# Exploring a minibinder's interface with Hypoxic response protein 1

The target is Hypoxic response protein 1 from Planctomycetota: MSLVRDVLAGKGRNVATVPLGANALDAVQVMHDRRIGAVVVMDGEEIAGIFTERDVMNRIVFEGRDAADTPIRDVMTDKVAFVVPHTSLETCRTIMTRHKLRHLPVIEAGKLVGIISAGDILARELKDSEETIRYLHEYMHGGV

The starting minibinder sequence is: EKFIEEIDVDDDDEEKAEKALARKLDELEKGEVEPGDIVVFMRPSRKNKSWRGALRLFNQAIEEFEERRR

Co-folded model of the target and the binder:
């Protein structure tokens, strides 16, 4: 059973950030350049919020705002579901499906240590499936 | 089946949010719920748009829950 910490170990714990003084376009630029769907908004060393592609759609484009003129604090994610390193990927999938979420921030010892995306879960589950297939192949041909 | 508990903390008053979370965890203490099966929904402070208080409450609540299970 794969856990959130297994995903973090594979992808790393380096989280893309923007400062609280940024505008929404700054955040979009980071997401574009790094080909990611979310960034963390920082106030110094403190986490101030999370800004996602969904926020761009719902709070910039739908609201008719100019991203360059919109402070990130006005449009960043409003309510967040938090998970821990021991959370199973099955639990993550269940929560993402139930609540139509694509990103889950991960808290360890009171600190945000990463963000798990639906894509991260899929990639890890594919890796686990490949390992299982390889194991069964070795069993069927090696251990008879 | 795996039992997943979803806790919604939606109170901008930090003291009230702390009490609500603690009360919810007391309700779960006797169950078959592990800390990894608990998902907490929180909002940043509406006053300053920060998760600092929410993250502190989350960590404190999980630590207290683990301590009670020992």
């Amino acid at each position: 059973m794969s856990l959130v910490r297994d995903v973090l170990a594979g992808k790393g714990r380096n989280v893309a950030t923007v400062p609280l003084g940024a505008n929404a376009l700054d955040a979009v630029q980071v997401m574009h350049d790094r080909r990611i769907g979310a960034v963390v908004v920082m106030d110094g060393e403190e986490i101030a919020g999370i800004f996602t592609e969904r926020d761009v759609m719902n709070r910039i484009v739908f609201e008719g705002r100019d991203a360059a003129d919109t402070p990130i604090r006005d449009v960043m994610t409003d309510k967040v579901a938090f998970v821990v390193p021991h959370t199973s990927l099955e639990t993550c999938r269940t929560i993402m499906t139930r609540h139509k979420l694509r990103h889950l921030p991960v808290i360890e010892a009171g600190k945000l240590v990463g963000i798990i995306s639906a894509g991260d879960i899929l990639a890890r589950e594919l890796k686990d499936s490949e390992e299982t297939i390889r194991y069964l192949h070795e069993y069927m041909h090696g251990g008879v | 089946e795996k039992f997943i508990e979803e806790i919604d903390v939606d109170d901008d008053d930090e003291e009230k949010a702390e009490k609500a979370l603690a009360r919810k965890l007391d309700e779960l203490e006797k169950g078959e719920v592990e800390p990894g099966d608990i998902v907490v929904f929180m909002r940043p402070s509406r006053k300053n748009k920060s998760w600092r208080g929410a993250l502190r409450l989350f960590n404190q609540a999980i630590e207290e829950f683990e301590e009670r299970r020992r």

Every structure and every statement about binding here comes from computation, not experiment.

## The binder's second helix and second strand

Design 1 introduced p.Arg52Phe into the starting binder, and predicted affinity was lower. Arg52, in the second helix, had rested against target Glu46, but the variant could not be placed reliably. An aromatic ring is probably a poorer neighbor for an acidic residue than arginine is.

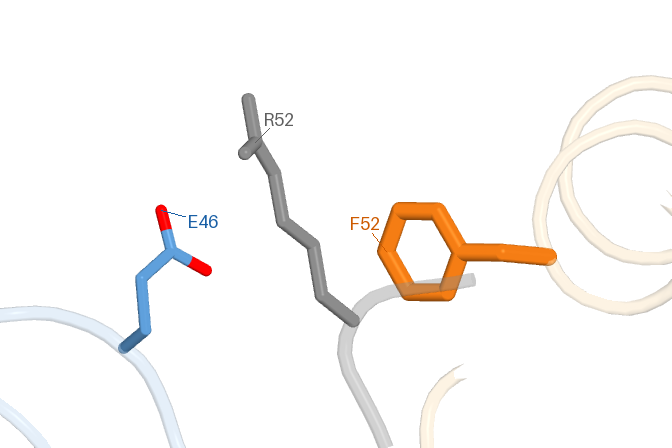
The p.Arg52Phe variant is overlaid on the earlier pose near target Glu46, with the old side chain gray, the new one orange and target residues blue. Dashes in these pictures mark polar contacts in a single prediction; some don't hold up in repeat predictions, and the text doesn't count them.

With p.Phe41Arg, design 2 was predicted to bind more weakly. Phe41, on the second strand, had packed against target Lys79, Ala81 and His99, whereas arginine gave no dependable model. Losing the ring and adding positive charge near a lysine may both have contributed.

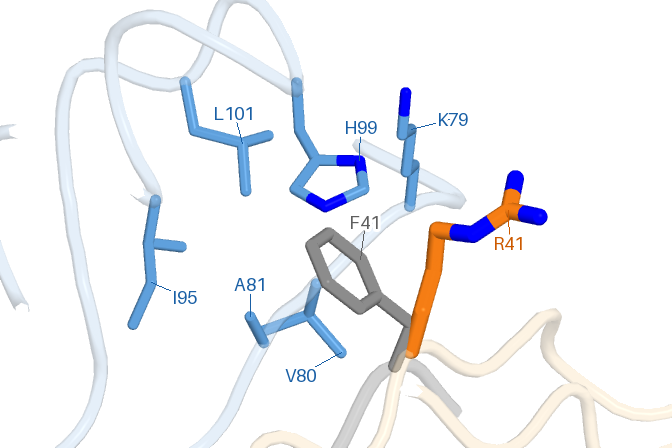
The p.Phe41Arg replacement is shown with target Lys79, Ala81, Ile95 and His99.

Design 3 carried p.Val40Leu, and the modelled interaction got much stronger. Leucine kept this strand position's backbone hydrogen bond to target Phe82. Elsewhere, binder Pro35 gained contact with target His86 and binder Leu55 with target Gly110, while binder Trp51 left target Phe82. The longer side chain may have adjusted how the binder sat, although its own contacts did not explain the gain. This design became the parent, the sequence on which further replacements were made.

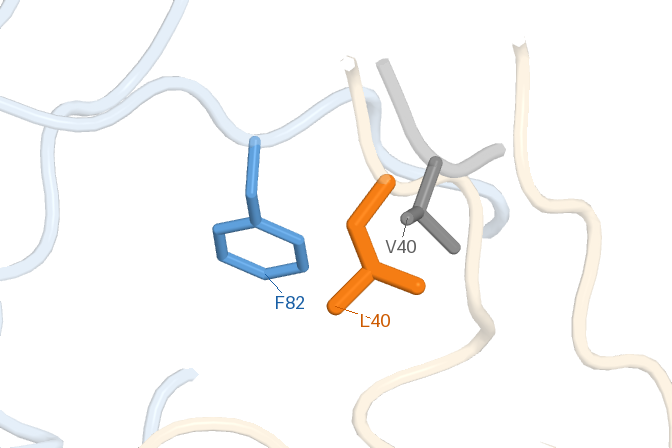
The p.Val40Leu replacement is shown beside target Phe82.

Design 4 combined p.Phe41Ile with p.Leu55Lys, a pair computed to be strongly unfavorable. In the parent, Phe41 lay against target Ala81 and His99, and helical Leu55 against target Phe82, Ile107 and Gly110. The variant's placement was uncertain. Either the lost ring or the new charge on a nonpolar patch could have been responsible.

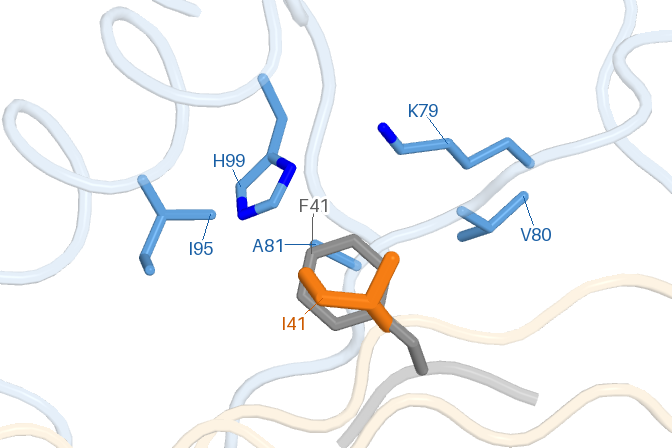
The p.Phe41Ile replacement is shown with target Lys79, Ala81, Ile95 and His99.

Predicted affinity was far lower for design 5, which carried p.Met42Ile. Like methionine, isoleucine formed a backbone hydrogen bond with target Val80 and touched target Phe82. However, binder Lys2 lost its salt bridge to target Glu90, and binder Pro35 left target His86. A side chain branched close to the backbone may have shifted the strand, though the local contacts revealed no defect.

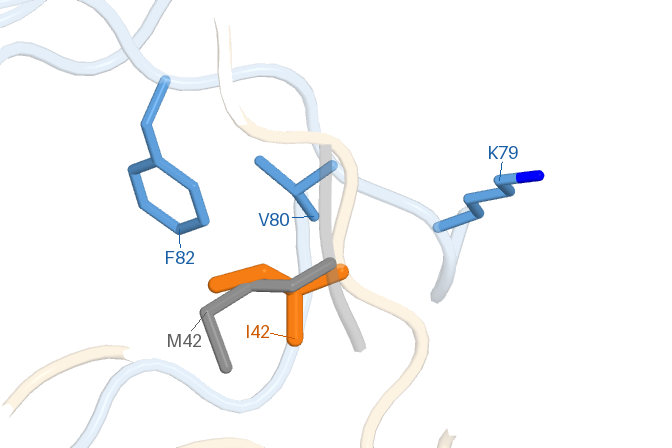
The p.Met42Ile replacement is shown with target Lys79, Val80 and Phe82.

In design 6, p.Arg43Pro was expected to hurt greatly. Arg43 had made a salt bridge with target Asp78, despite lying near the positive target Lys79. No trustworthy complex emerged with proline, which removes that charge and tends to disrupt strands.

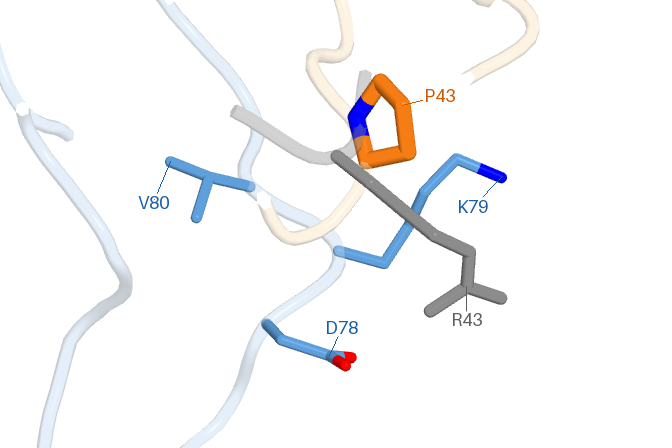
The p.Arg43Pro variant is overlaid on the earlier pose near target Asp78, Lys79 and Val80.

## Around the two ends of the second strand

Design 7 introduced p.Gly36Met, and the modelled interaction got much weaker. Gly36, in the loop before the strand, had hydrogen-bonded through its backbone to target Ser88 and Thr91. Methionine kept these bonds and added contact with target Met1, His86 and Thr87. Yet the binder's neighboring Pro35 left target His86, and its Asp37 lost a hydrogen bond to target Thr91, suggesting that the added bulk disturbed the loop.

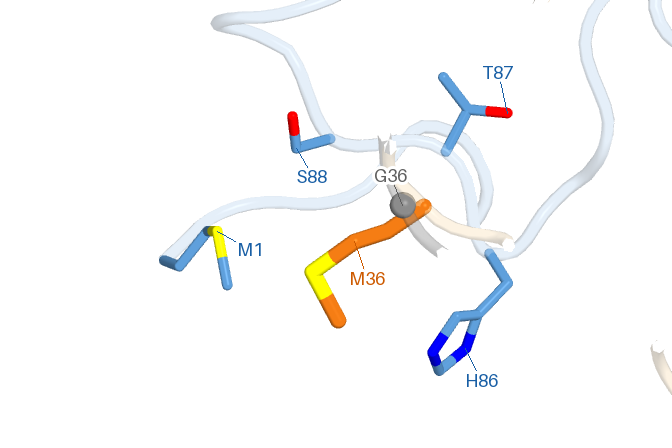
The p.Gly36Met replacement is shown with target Met1, His86, Thr87 and Ser88.

Design 8 paired p.Gly36Glu with p.Pro44Leu and was predicted to bind far more weakly. Pro44, just past the strand, had nestled against target Ile47, Ala48, Val80 and Phe82. Neither this packing nor the hydrogen bonds at position 36 could be assessed in the unreliable model, and the pair alone could not show which replacement mattered.

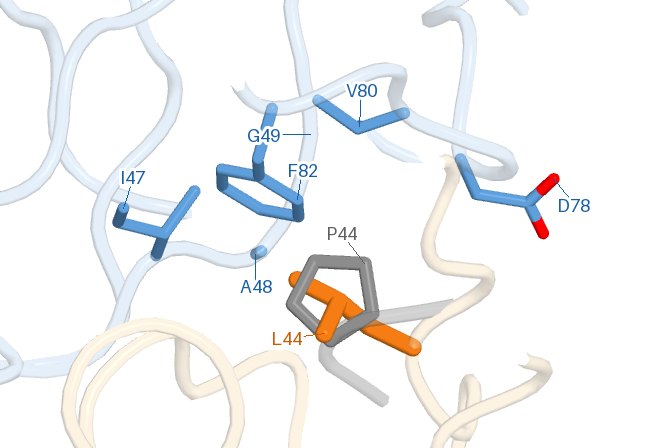
The p.Pro44Leu replacement is overlaid on the earlier pose near target Ile47, Ala48, Val80 and Phe82.

For design 9, with p.Gly36Glu and p.Leu55Lys, predicted affinity was also much lower. Glu36 touched target Met1, His86 and Thr87 and kept the bond to target Ser88, but lost that to target Thr91. Lys55 formed a salt bridge with target Glu46 while giving up target Phe82 and Ile107. The new ion pair apparently could not offset the combined losses.

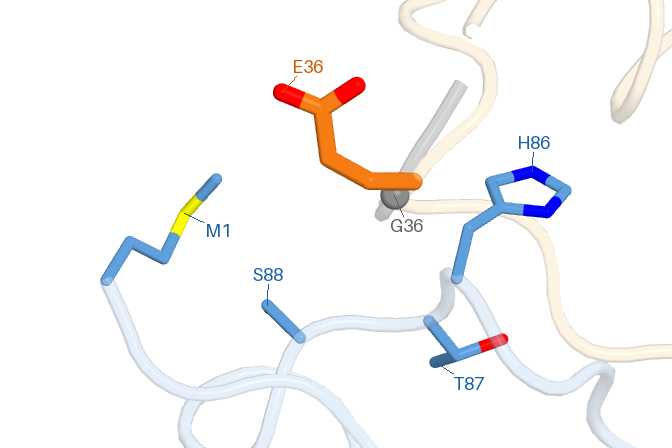
The p.Gly36Glu replacement is shown with target Met1, His86, Thr87 and Ser88.

The p.Gly36Leu replacement in design 10 was computed to be highly unfavorable. Leucine only grazed target His86, and glycine's hydrogen bonds to target Ser88 and Thr91 were gone. Taken with the methionine result, this suggested that the loop needs glycine's small size or backbone freedom.

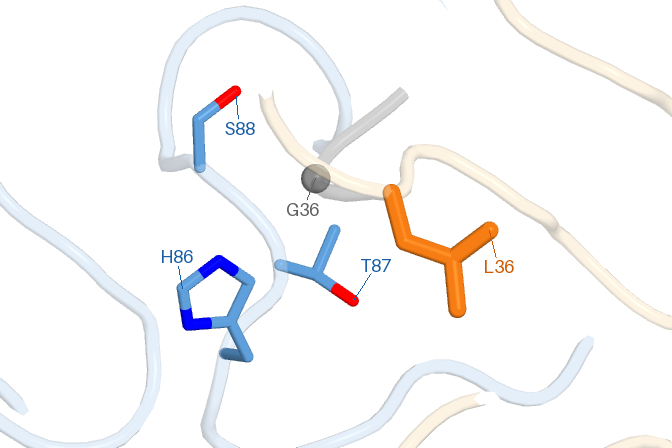
The p.Gly36Leu replacement is shown with target His86, Thr87 and Ser88.

Design 11 reversed a charge with p.Arg43Glu, making the modelled interaction much weaker. The salt bridge to target Asp78 gave way to two negative groups close together, and binder Gly36 lost its bond to target Ser88. Proline and glutamate had both removed the pairing with Asp78, a plausible shared cause of their results.

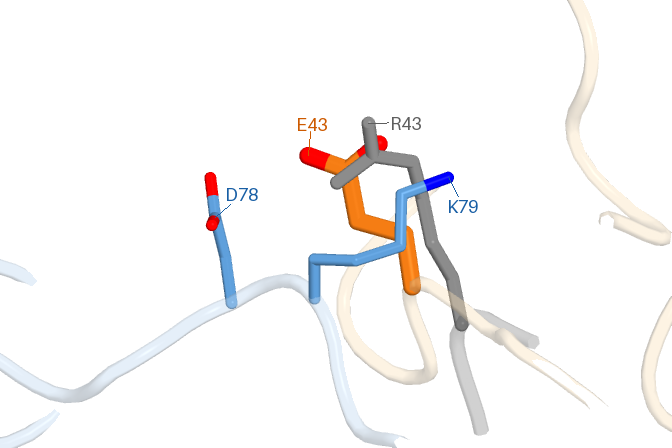
The p.Arg43Glu replacement is shown with target Asp78 and Lys79.

Design 12 joined p.Pro44Leu with p.Asn48Gly and was predicted to bind more tightly. Leu44 kept proline's packing against target Ile47, Ala48, Val80 and Phe82, and added a backbone hydrogen bond to target Asp78, plausibly through the amide hydrogen that proline lacks. Asn48, in the same loop, had no consistent partner, and Gly48 only brushed target Asp43. Binder Arg46 gained a salt bridge to target Asp78, while binder Leu40 and Phe41 reached target Phe82 and Ile95, respectively. Binder Glu66 lost its salt bridge to target Arg5. The gain could not be assigned to either replacement alone, and both passed into the new parent.

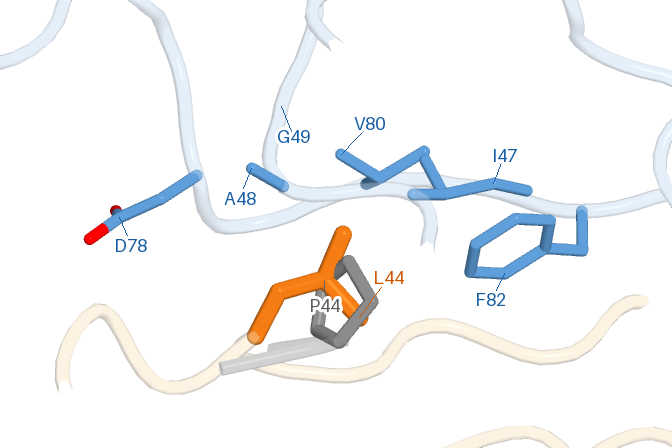
The p.Pro44Leu replacement is shown with target Ile47, Ala48, Asp78, Val80 and Phe82.

Design 13 added only p.Gly36Glu to this parent, and predicted affinity was far lower. In place of glycine's bonds to target Ser88 and Thr91, there was no reliable arrangement to inspect. Glutamate was thus costly by itself, and may have accounted for much of the loss in designs 8 and 9.

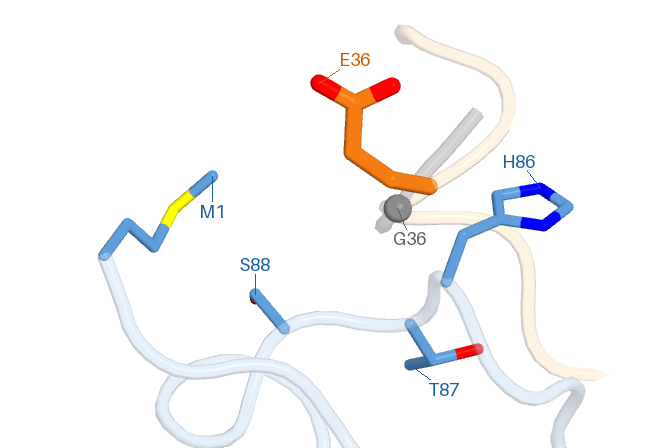
The p.Gly36Glu replacement is shown near target Met1, His86, Thr87 and Ser88.

## The second strand, its flanking loops and the helix

In design 14, p.Met42Ile made the modelled interaction much weaker. The contacts with target Val80 and Phe82 again survived. Binder Lys2 lost target Glu90, binder Ile4 lost target Thr91, and binder Arg46 came near the like-charged target Arg59. These distant changes again suggested a shift in how the binder sat.

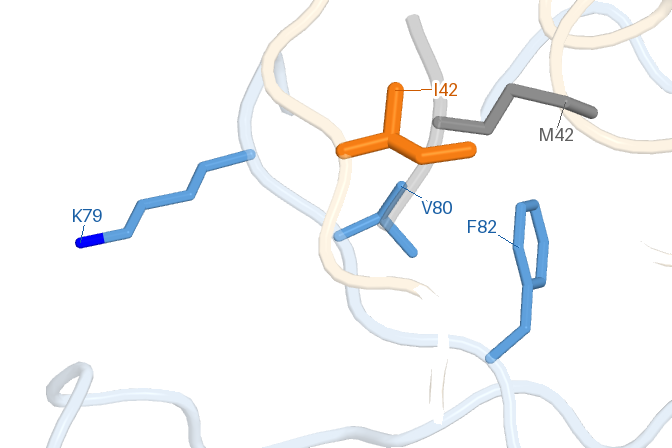
The p.Met42Ile replacement is shown beside target Lys79, Val80 and Phe82.

Design 15 carried p.Ser45Met, which was expected to hurt substantially. Ser45, in the loop after the strand, had no persistent target contact, and the variant's position was unresolved. The contacts offered no explanation, though a small polar residue may help shape this loop.

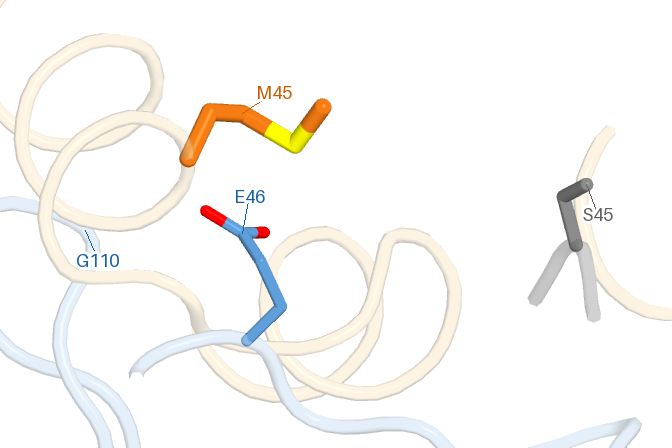
The p.Ser45Met variant is overlaid on the earlier pose near target Glu46 and Gly110.

Together, p.Gly36Glu and p.Met42Ile left design 16 predicted to bind much more weakly. Both positions kept their backbone hydrogen bonds, Glu36 touched target His86 and Ser88, and Ile42 still met target Phe82. However, binder Leu40 left target Phe82, binder Leu55 left target Gly110, and binder Lys2 lost its salt bridge to target Glu90. Each replacement had been costly alone, and neither rescued the other.

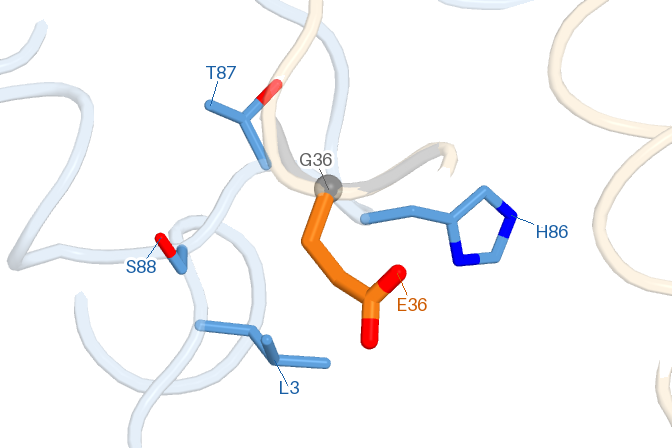
The p.Gly36Glu replacement is shown with target Leu3, His86, Thr87 and Ser88.

Design 17 introduced p.Leu55Lys by itself, and this was computed to be strongly unfavorable. Leucine had covered target Phe82, Ile107 and Gly110, whereas lysine yielded no convincing complex. As in designs 4 and 9, a charged side chain probably suited this nonpolar patch poorly.

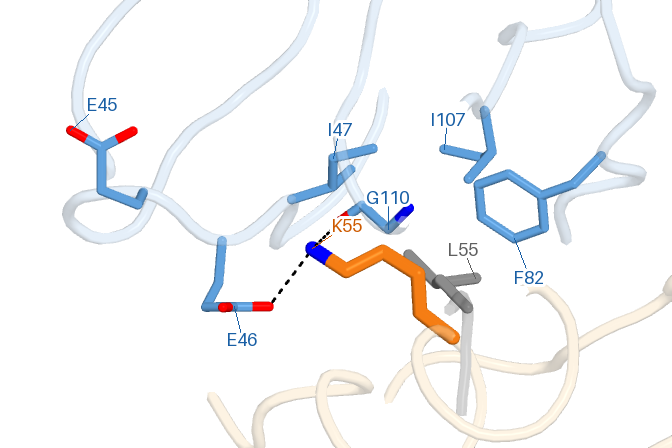
The p.Leu55Lys replacement is shown with target Glu46, Phe82, Ile107 and Gly110.

## The interface as a whole

Design 12 was the best overall, carrying p.Val40Leu, p.Pro44Leu and p.Asn48Gly. Its interface was modelled with confidence, and its predicted affinity was far higher than that of the starting binder.

Its sequence is: EKFIEEIDVDDDDEEKAEKALARKLDELEKGEVEPGDIVLFMRLSRKGKSWRGALRLFNQAIEEFEERRR

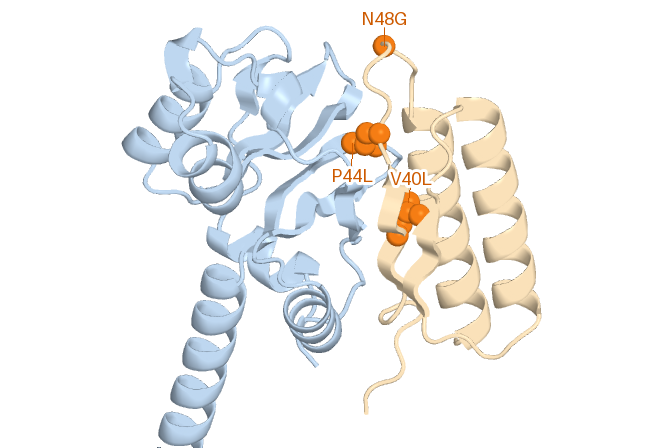
The whole final complex is shown with the target pale blue, the binder pale orange and side chains that differ from the start as orange spheres.

The predictions favor a binder strand that pairs with the target backbone at Val80 and Phe82, with leucine at binder position 40, phenylalanine at 41 and methionine at 42. Around target Phe82 they favor nonpolar packing, including binder Leu55, which also reaches target Ile107, and binder Leu44, which was favorable together with Gly48. They favor arginine at binder positions 43 and 52, near target Asp78 and Glu46, glycine at 36 against target Ser88 and Thr91, and serine at 45.

On these predictions, the changes to avoid are bulk at binder positions 36 or 45, positive charge at 41 or 55, isoleucine at 42, proline or glutamate at 43, and phenylalanine at 52. Extra local contacts are not enough if the rest of the modelled interface loosens.